# Interface edits in a nanobody designed against a STAS/SEC14 domain-containing protein

The target is a STAS/SEC14 domain-containing protein from Comamonadaceae.

Target sequence: MSFDIAVHDEAQLTRVAVTGRVTLGQLASLMQVLQVDSRAWPHEFVLLDFSGIEDRFPATEKELLGHVARCRLLGRRVTVRWPADAPHA

Starting nanobody, numbered sequentially rather than by an antibody scheme: EVQLVESGGGLVQAGGSLGLSCSASGLTSSILFTGWYRQAPGKQREFVARITSSGSINYADTVKGRFTISRDNAKNTVYLQMNSLKPEDTAVYYCSSFDRYGELYWGQGTLVTVSS

Folding the sequences together gives this model.
Amino acid sequence: MSFDIAVHDEAQLTRVAVTGRVTLGQLASLMQVLQVDSRAWPHEFVLLDFSGIEDRFPATEKELLGHVARCRLLGRRVTVRWPADAPHA
Amino acid sequence: EVQLVESGGGLVQAGGSLGLSCSASGLTSSILFTGWYRQAPGKQREFVARITSSGSINYADTVKGRFTISRDNAKNTVYLQMNSLKPEDTAVYYCSSFDRYGELYWGQGTLVTVSS
């Protein structure tokens, strides 16, 4: 198994945690799944918590994924948390 | 590739129960998670429940406490047990799987009708 997903309904936001090994393309495809799932979410705020993924992406790819996420989750206030970069990022 | 087939739909009275099955075939070892969705006539498809390969489970608020998702790995089958059914649960129910390559698969759907 390359990665896992968990959806947590927290007090003021929905947190979507992704852990493990994942490609940018898989994250983009996951936004398509979340678009449907999010219709039932009760909160305006969404945290896409990618802090537990093993992969690191260039800033341009992270920006692209953020754009995809905001387009897929239109009407939500989306924050994306990436893993801490090594000191060289 | 993965193929998904739903079964178990039918007509049931309000307050009743119904069990749905989603059988997967093909490259089933690549599946990361499977979910149930439903679509009532004239409405958007909505999330019902999801189970991941690690066993993590999520439900839509509208079904929590009434529906139970489970998996039998030996049979490559995911189940949705629906209890305390209401007329608003009437919909075509779809299973969907997401694989390690980012591919999303859908079944053809099974109709559940809950009469009052």

All structures and effects on binding are computational predictions, not measurements.

## 1. S56Y and Y101L

Against the parent sequence, here the starting nanobody, the S56Y/Y101L variant loses on predicted affinity. In CDR2, S56 only grazes target D4 and I5, whereas the larger tyrosine rests against I5 and A6. In CDR3, leucine gives up Y101's faint contact with target Q26, while neighboring R100 gains a hydrogen bond to the backbone of target M1. These contacts do not explain the loss, and neither edit is kept.

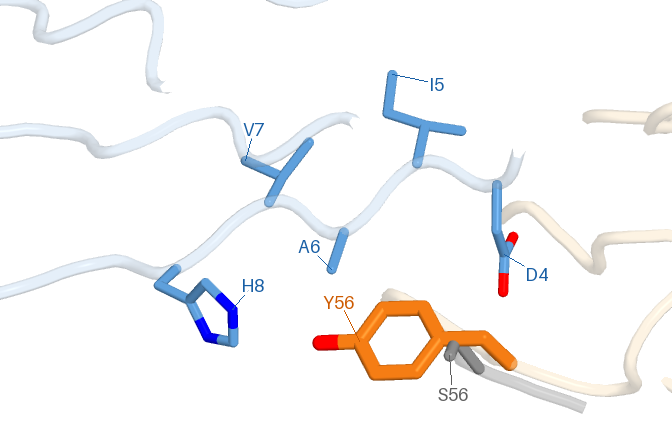
S56Y beside target residues D4 to H8, with the old side chain gray, the new one orange and the target residues blue. Dashes in these pictures mark polar contacts in a single prediction; only those that persist from model to model count as bonds in the text.

## 2. Y101G

Taken on its own, Y101G appears to disfavor predicted binding and is dropped. Y101 merely brushes target Q26, yet the glycine variant cannot be placed reliably on the target. Glycine may make CDR3 too flexible to hold its binding shape.

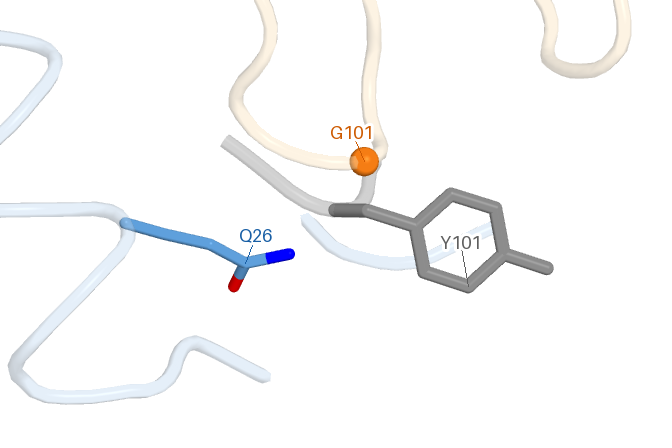
Y101G with target Q26.

## 3. S54G and R100K

The S54G/R100K variant's computed affinity is seemingly far lower than that of the parent sequence. Beforehand, S54 in CDR2 hydrogen-bonds to target D4, and R100 in CDR3 makes a backbone hydrogen bond with target Q26. The variant has no dependable binding geometry. Glycine removes a hydroxyl and lysine reshapes a positive side chain, but their effects cannot be separated. Both are discarded.

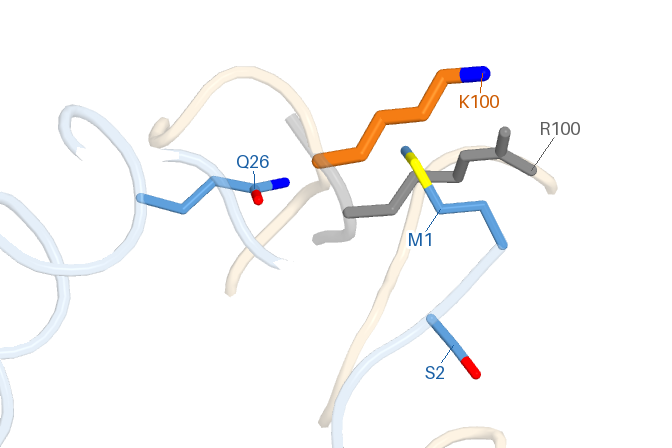
R100K with target M1, S2 and Q26.

## 4. L32A

The L32A variant's modelled engagement with the target likely remains steady. Leucine and alanine at this CDR1 position both lie against F3 on the target's strand, suggesting that a small nonpolar group is enough to meet the ring. With no clear gain, the parent sequence keeps L32.

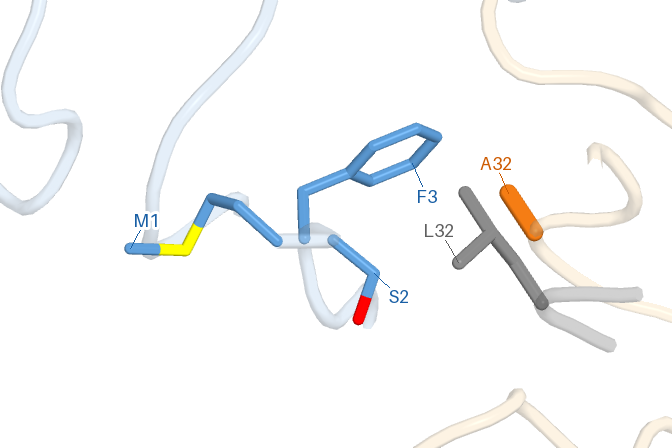
L32A with target M1, S2 and F3.

## 5. F33Y and Y101I

Against the parent sequence, the F33Y/Y101I variant loses heavily on predicted affinity. F33 in CDR1 sits on a hydrophobic patch of target I5, L30 and V33, while Y101 skims target Q26. The variant's placement is uncertain. Burying a tyrosine hydroxyl in that patch could be costly, but trial 2 shows that losing Y101 can also matter. Neither edit is retained.

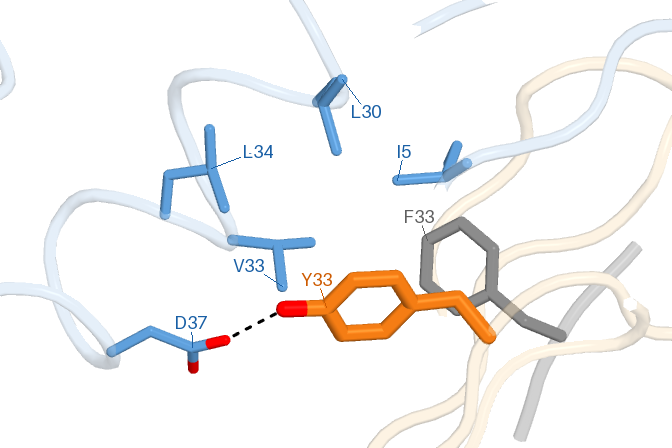
F33Y with target I5, L30, V33, L34 and D37.

## 6. N58G

By itself, N58G appears to strongly disfavor computed binding, so N58 stays. This CDR2 asparagine rests on target V7 and hydrogen-bonds to its backbone. Glycine has no side chain for either role, which may be why no convincing complex emerges.

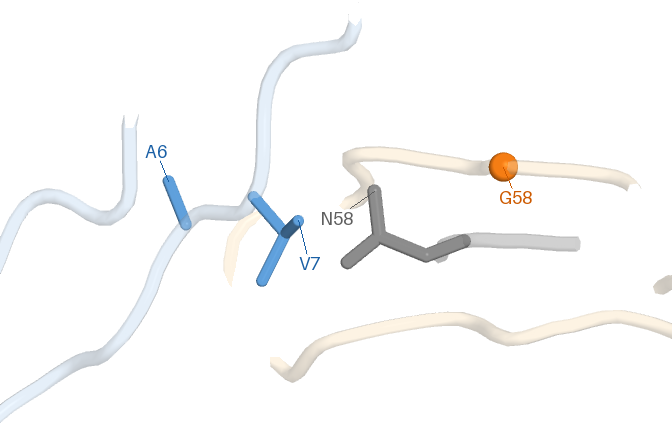
N58G with target A6 and V7.

## 7. S56E

Compared with that of the parent sequence, the S56E variant's predicted affinity seems much lower. S56 lies at the fringe of target D4 and I5, and the variant finds no well-defined position. Repulsion between glutamate and the acidic D4 is a plausible cause. The edit is dropped.

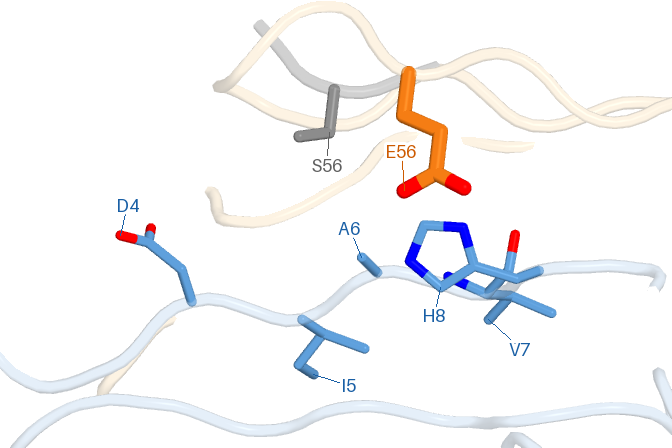
S56E with target residues D4 to H8.

## 8. S56H

The S56H variant's modelled engagement with the target likely intensifies. Serine lightly touches target D4 and I5, and histidine only grazes I5, so the contacts do not account for the gain. Unlike glutamate, histidine at least brings no negative charge toward D4. S56H enters the parent sequence.

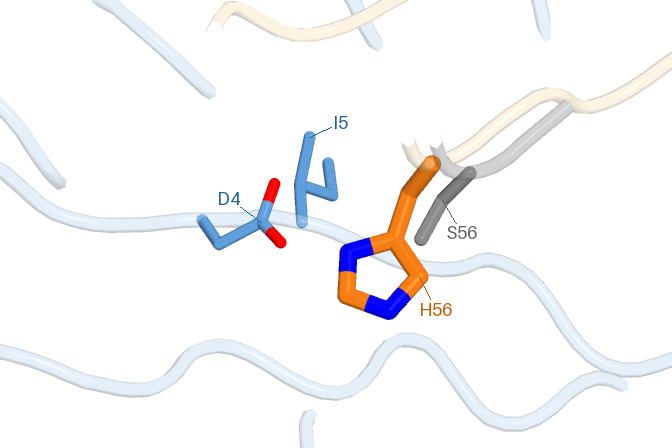
S56H with target D4 and I5.

## 9. R50H and F98T

The R50H/F98T variant loses to the new parent sequence by a wide margin on predicted affinity. R50 in CDR2 forms a salt bridge with target D37, and F98 in CDR3 nestles among target F3, S29, L30 and V33. The variant yields no reliable arrangement. Histidine is shorter than arginine and mostly neutral, and threonine lacks a broad aromatic face, so either edit could be responsible. Neither is kept.

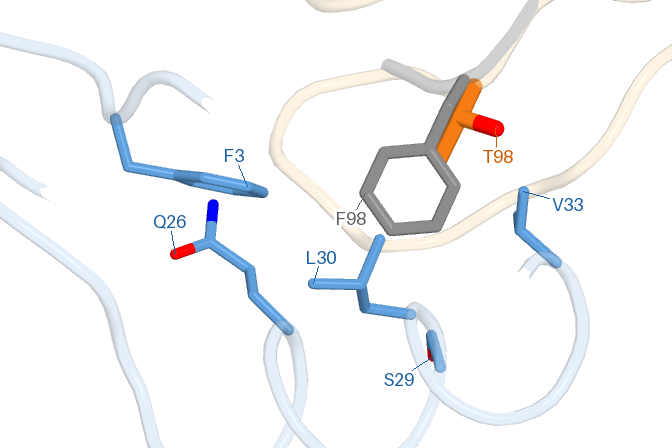
F98T, with the variant laid onto the earlier design's pose, beside target F3, Q26, S29, L30 and V33.

## 10. R50N

Taken alone, R50N appears to sharply disfavor predicted binding. Asparagine has neither the charge nor the reach to reproduce arginine's salt bridge with target D37, and the variant's binding mode is unresolved. This single edit suggests that the charge pair is an important anchor. R50 remains.

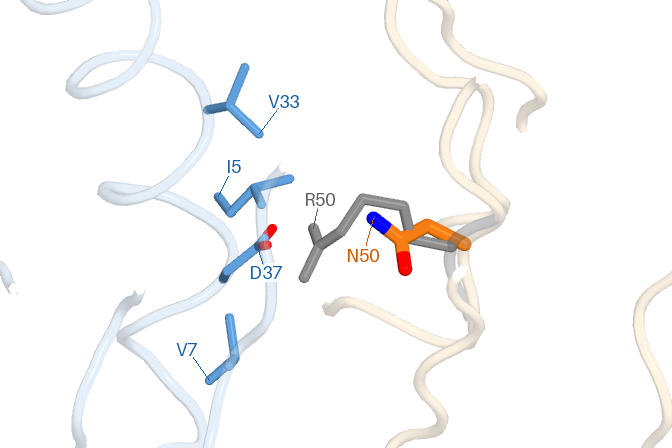
R50N, superposed on the earlier design's pose, with target I5, V7, V33 and D37.

## 11. N58V

Seemingly, the N58V variant's computed affinity is far below that of the parent sequence. Valine could in principle pack against target V7, but its side chain cannot hydrogen-bond to that residue's backbone, and no trustworthy complex results. Together with N58G, this points to a need for asparagine's polar amide. N58 is retained.

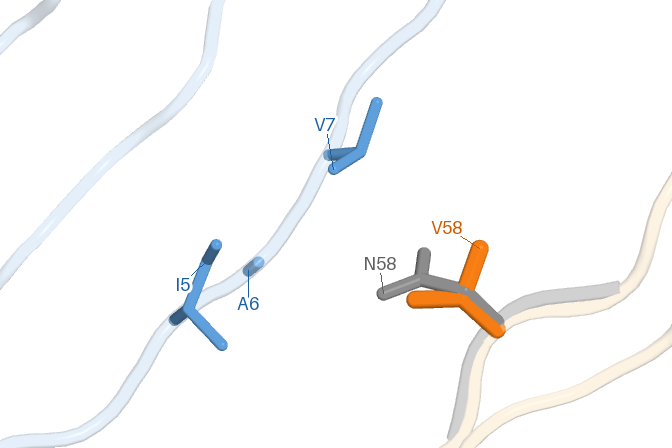
N58V, laid onto the earlier design's pose, with target I5, A6 and V7.

## 12. L32I and S54L

The L32I/S54L variant's predicted engagement with the target likely strengthens. In the parent sequence, L32 now lies against target S2 and F3, and isoleucine keeps only the F3 contact. At binder position 54, leucine trades serine's hydrogen bond to target D4 for packing against the same residue.

That hydrogen bond therefore seems dispensable. Leucine may compensate by covering more of the strand, although neither edit is tested alone and the gain belongs to the pair. Both are carried forward.

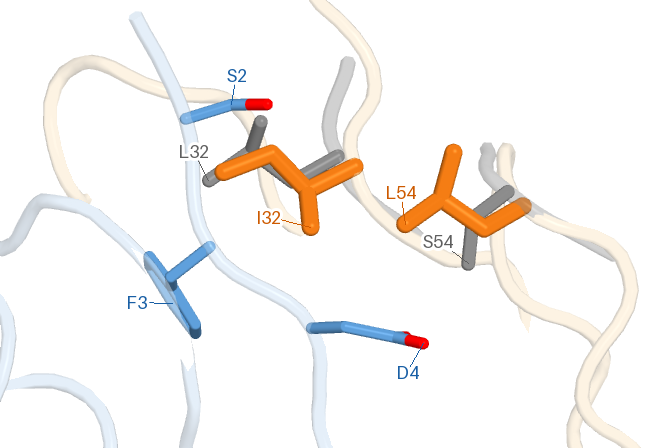
L32I and S54L with target S2, F3 and D4.

## 13. F33I and T52H

Against the updated parent sequence, the F33I/T52H variant loses substantially on expected affinity. F33 spans target I5, L30 and V33, while T52 in CDR2 both touches and hydrogen-bonds to target D4. The variant cannot be positioned with confidence. Isoleucine may underfill the hydrophobic patch, or histidine may be too large to reproduce threonine's bond. Both edits are set aside.

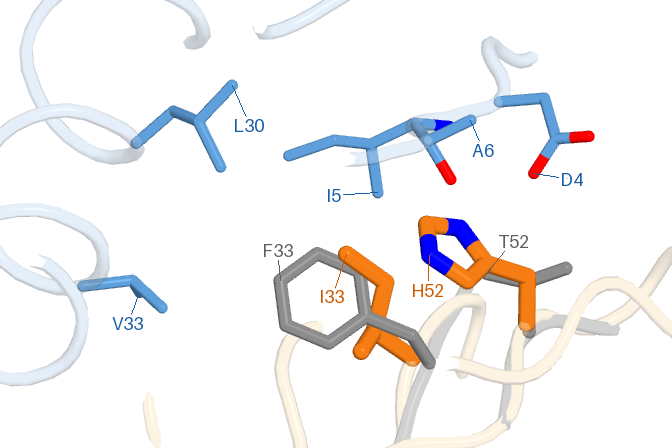
F33I and T52H, overlaid on the earlier design's pose, with target D4, I5, A6, L30 and V33.

## 14. T52I and L54W

Taken together, T52I and L54W appear to greatly disfavor modelled binding. T52 and L54 both sit against target D4 in the parent sequence, whereas the variant has no clear docking geometry. Isoleucine removes the hydroxyl available to bond with D4, and tryptophan may crowd the strand. The pairing leaves the cause open, and neither edit is kept.

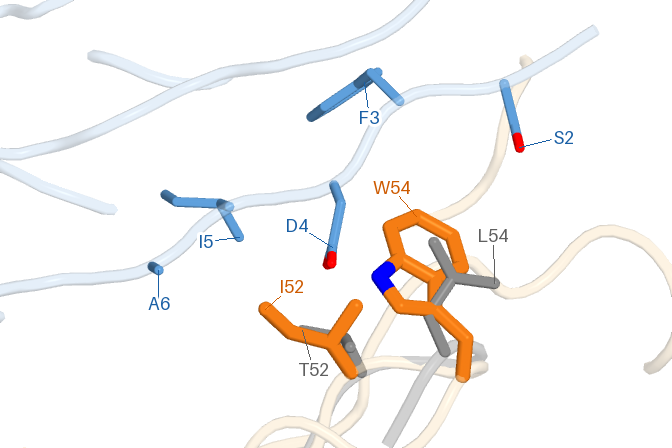
T52I and L54W, laid onto the earlier design's pose, with target residues S2 to A6.

## 15. F33V and N58V

The F33V/N58V variant's predicted affinity seems much lower than that of the parent sequence. The edits remove the ring that covers target I5, L30 and V33 and the amide facing the V7 backbone, and the resulting complex is poorly defined. N58V alone produces a large predicted loss in trial 11, so this result says little about F33V. Both are discarded.

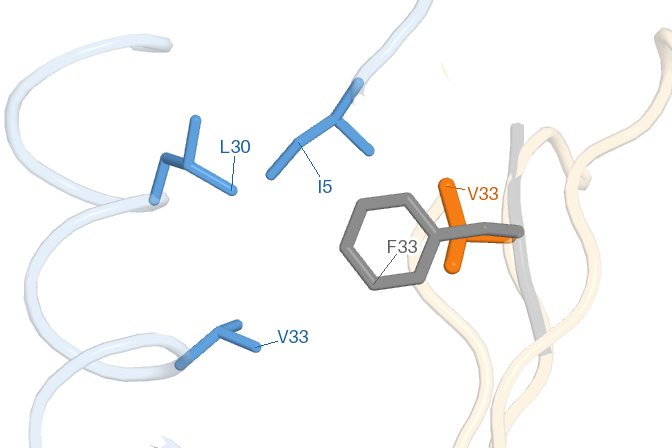
F33V, superposed on the earlier design's pose, with target I5, L30 and V33.

## 16. H56S and R100H

The H56S/R100H variant's computed engagement with the target likely intensifies. H56, which by now rests on target A6, reverts to a serine that hydrogen-bonds to target D4. H100 preserves the backbone hydrogen bond with target Q26 and adds packing against M1. Elsewhere, binder F33 reaches target F3, and binder F98 reaches target Q26.

These changes suggest a snugger fit across the site, though neither edit can be credited alone. Given trial 8, the preferred residue at position 56 may depend on the surrounding sequence. Both edits join the parent sequence.

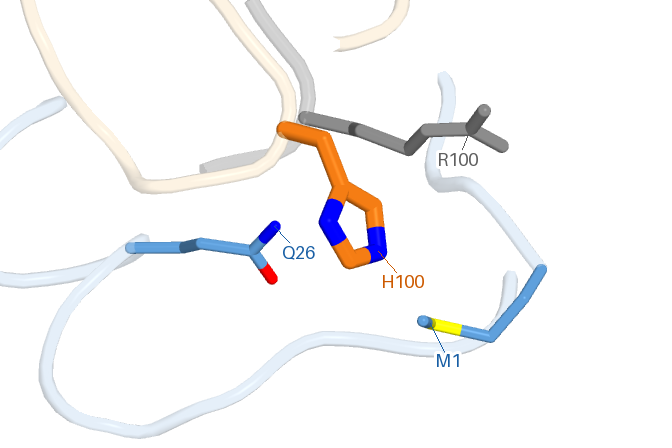
R100H with target M1 and Q26.

## 17. G102T

Against the parent sequence, the G102T variant loses on predicted affinity. G102 in CDR3 makes a backbone hydrogen bond with target S29, which threonine replaces with packing against Q26 and S29. Meanwhile, binder F33 loses target F3, and binder F98 loses target Q26 and L30. The added side chain may wedge CDR3 away from the helical surface and loosen the aromatic contacts. G102 stays.

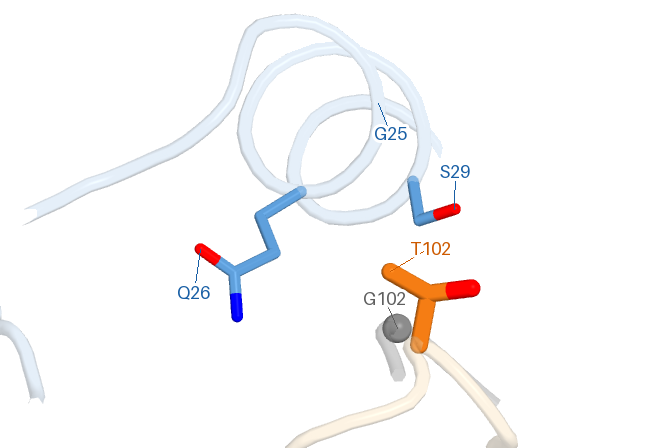
G102T with target G25, Q26 and S29.

## Final design and target preferences

The best design comes from trial 16 and is predicted to bind far better than the starting nanobody. It carries L32I, S54L and R100H, with position 56 restored to serine.

Final sequence: EVQLVESGGGLVQAGGSLGLSCSASGLTSSIIFTGWYRQAPGKQREFVARITSLGSINYADTVKGRFTISRDNAKNTVYLQMNSLKPEDTAVYYCSSFDHYGELYWGQGTLVTVSS

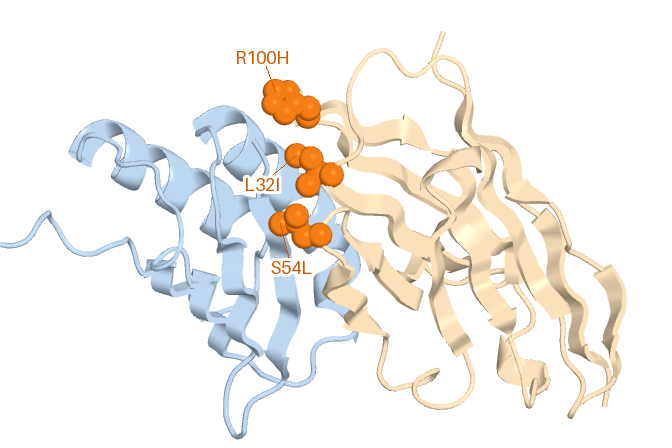
The whole final complex, with the target pale blue, the binder pale orange and the side chains that differ from the start as orange spheres.

The predictions favor a hydrophobic center flanked by specific polar anchors. Binder F33 and F98 together cover target F3, I5, L30 and V33, where strand meets helix. Phenylalanine is the best-supported choice at both positions, although their replacements all come paired with other edits. Single edits give firmer support to a long, positive R50 opposite target D37, the N58 amide at the V7 backbone, and glycine at 102 beside S29.

Around target D4, the favored combination is small hydroxyl residues at binder positions 52 and 56 with leucine at 54, though histidine also suits 56. Position 32 accepts nonpolar side chains of different sizes against target F3, and histidine fits at 100 beside target M1. Binder framework residues Y37, Q44, R45 and F47 meet target V36, D37 and R39, and binder L104 covers target V33, but their preferences are untested.

The predictions argue against a negative charge at 56, loss of the charge at 50 or the amide at 58, and added bulk at 102. They also favor keeping Y101, since every variant lacking it fares worse despite its minimal contact with the target.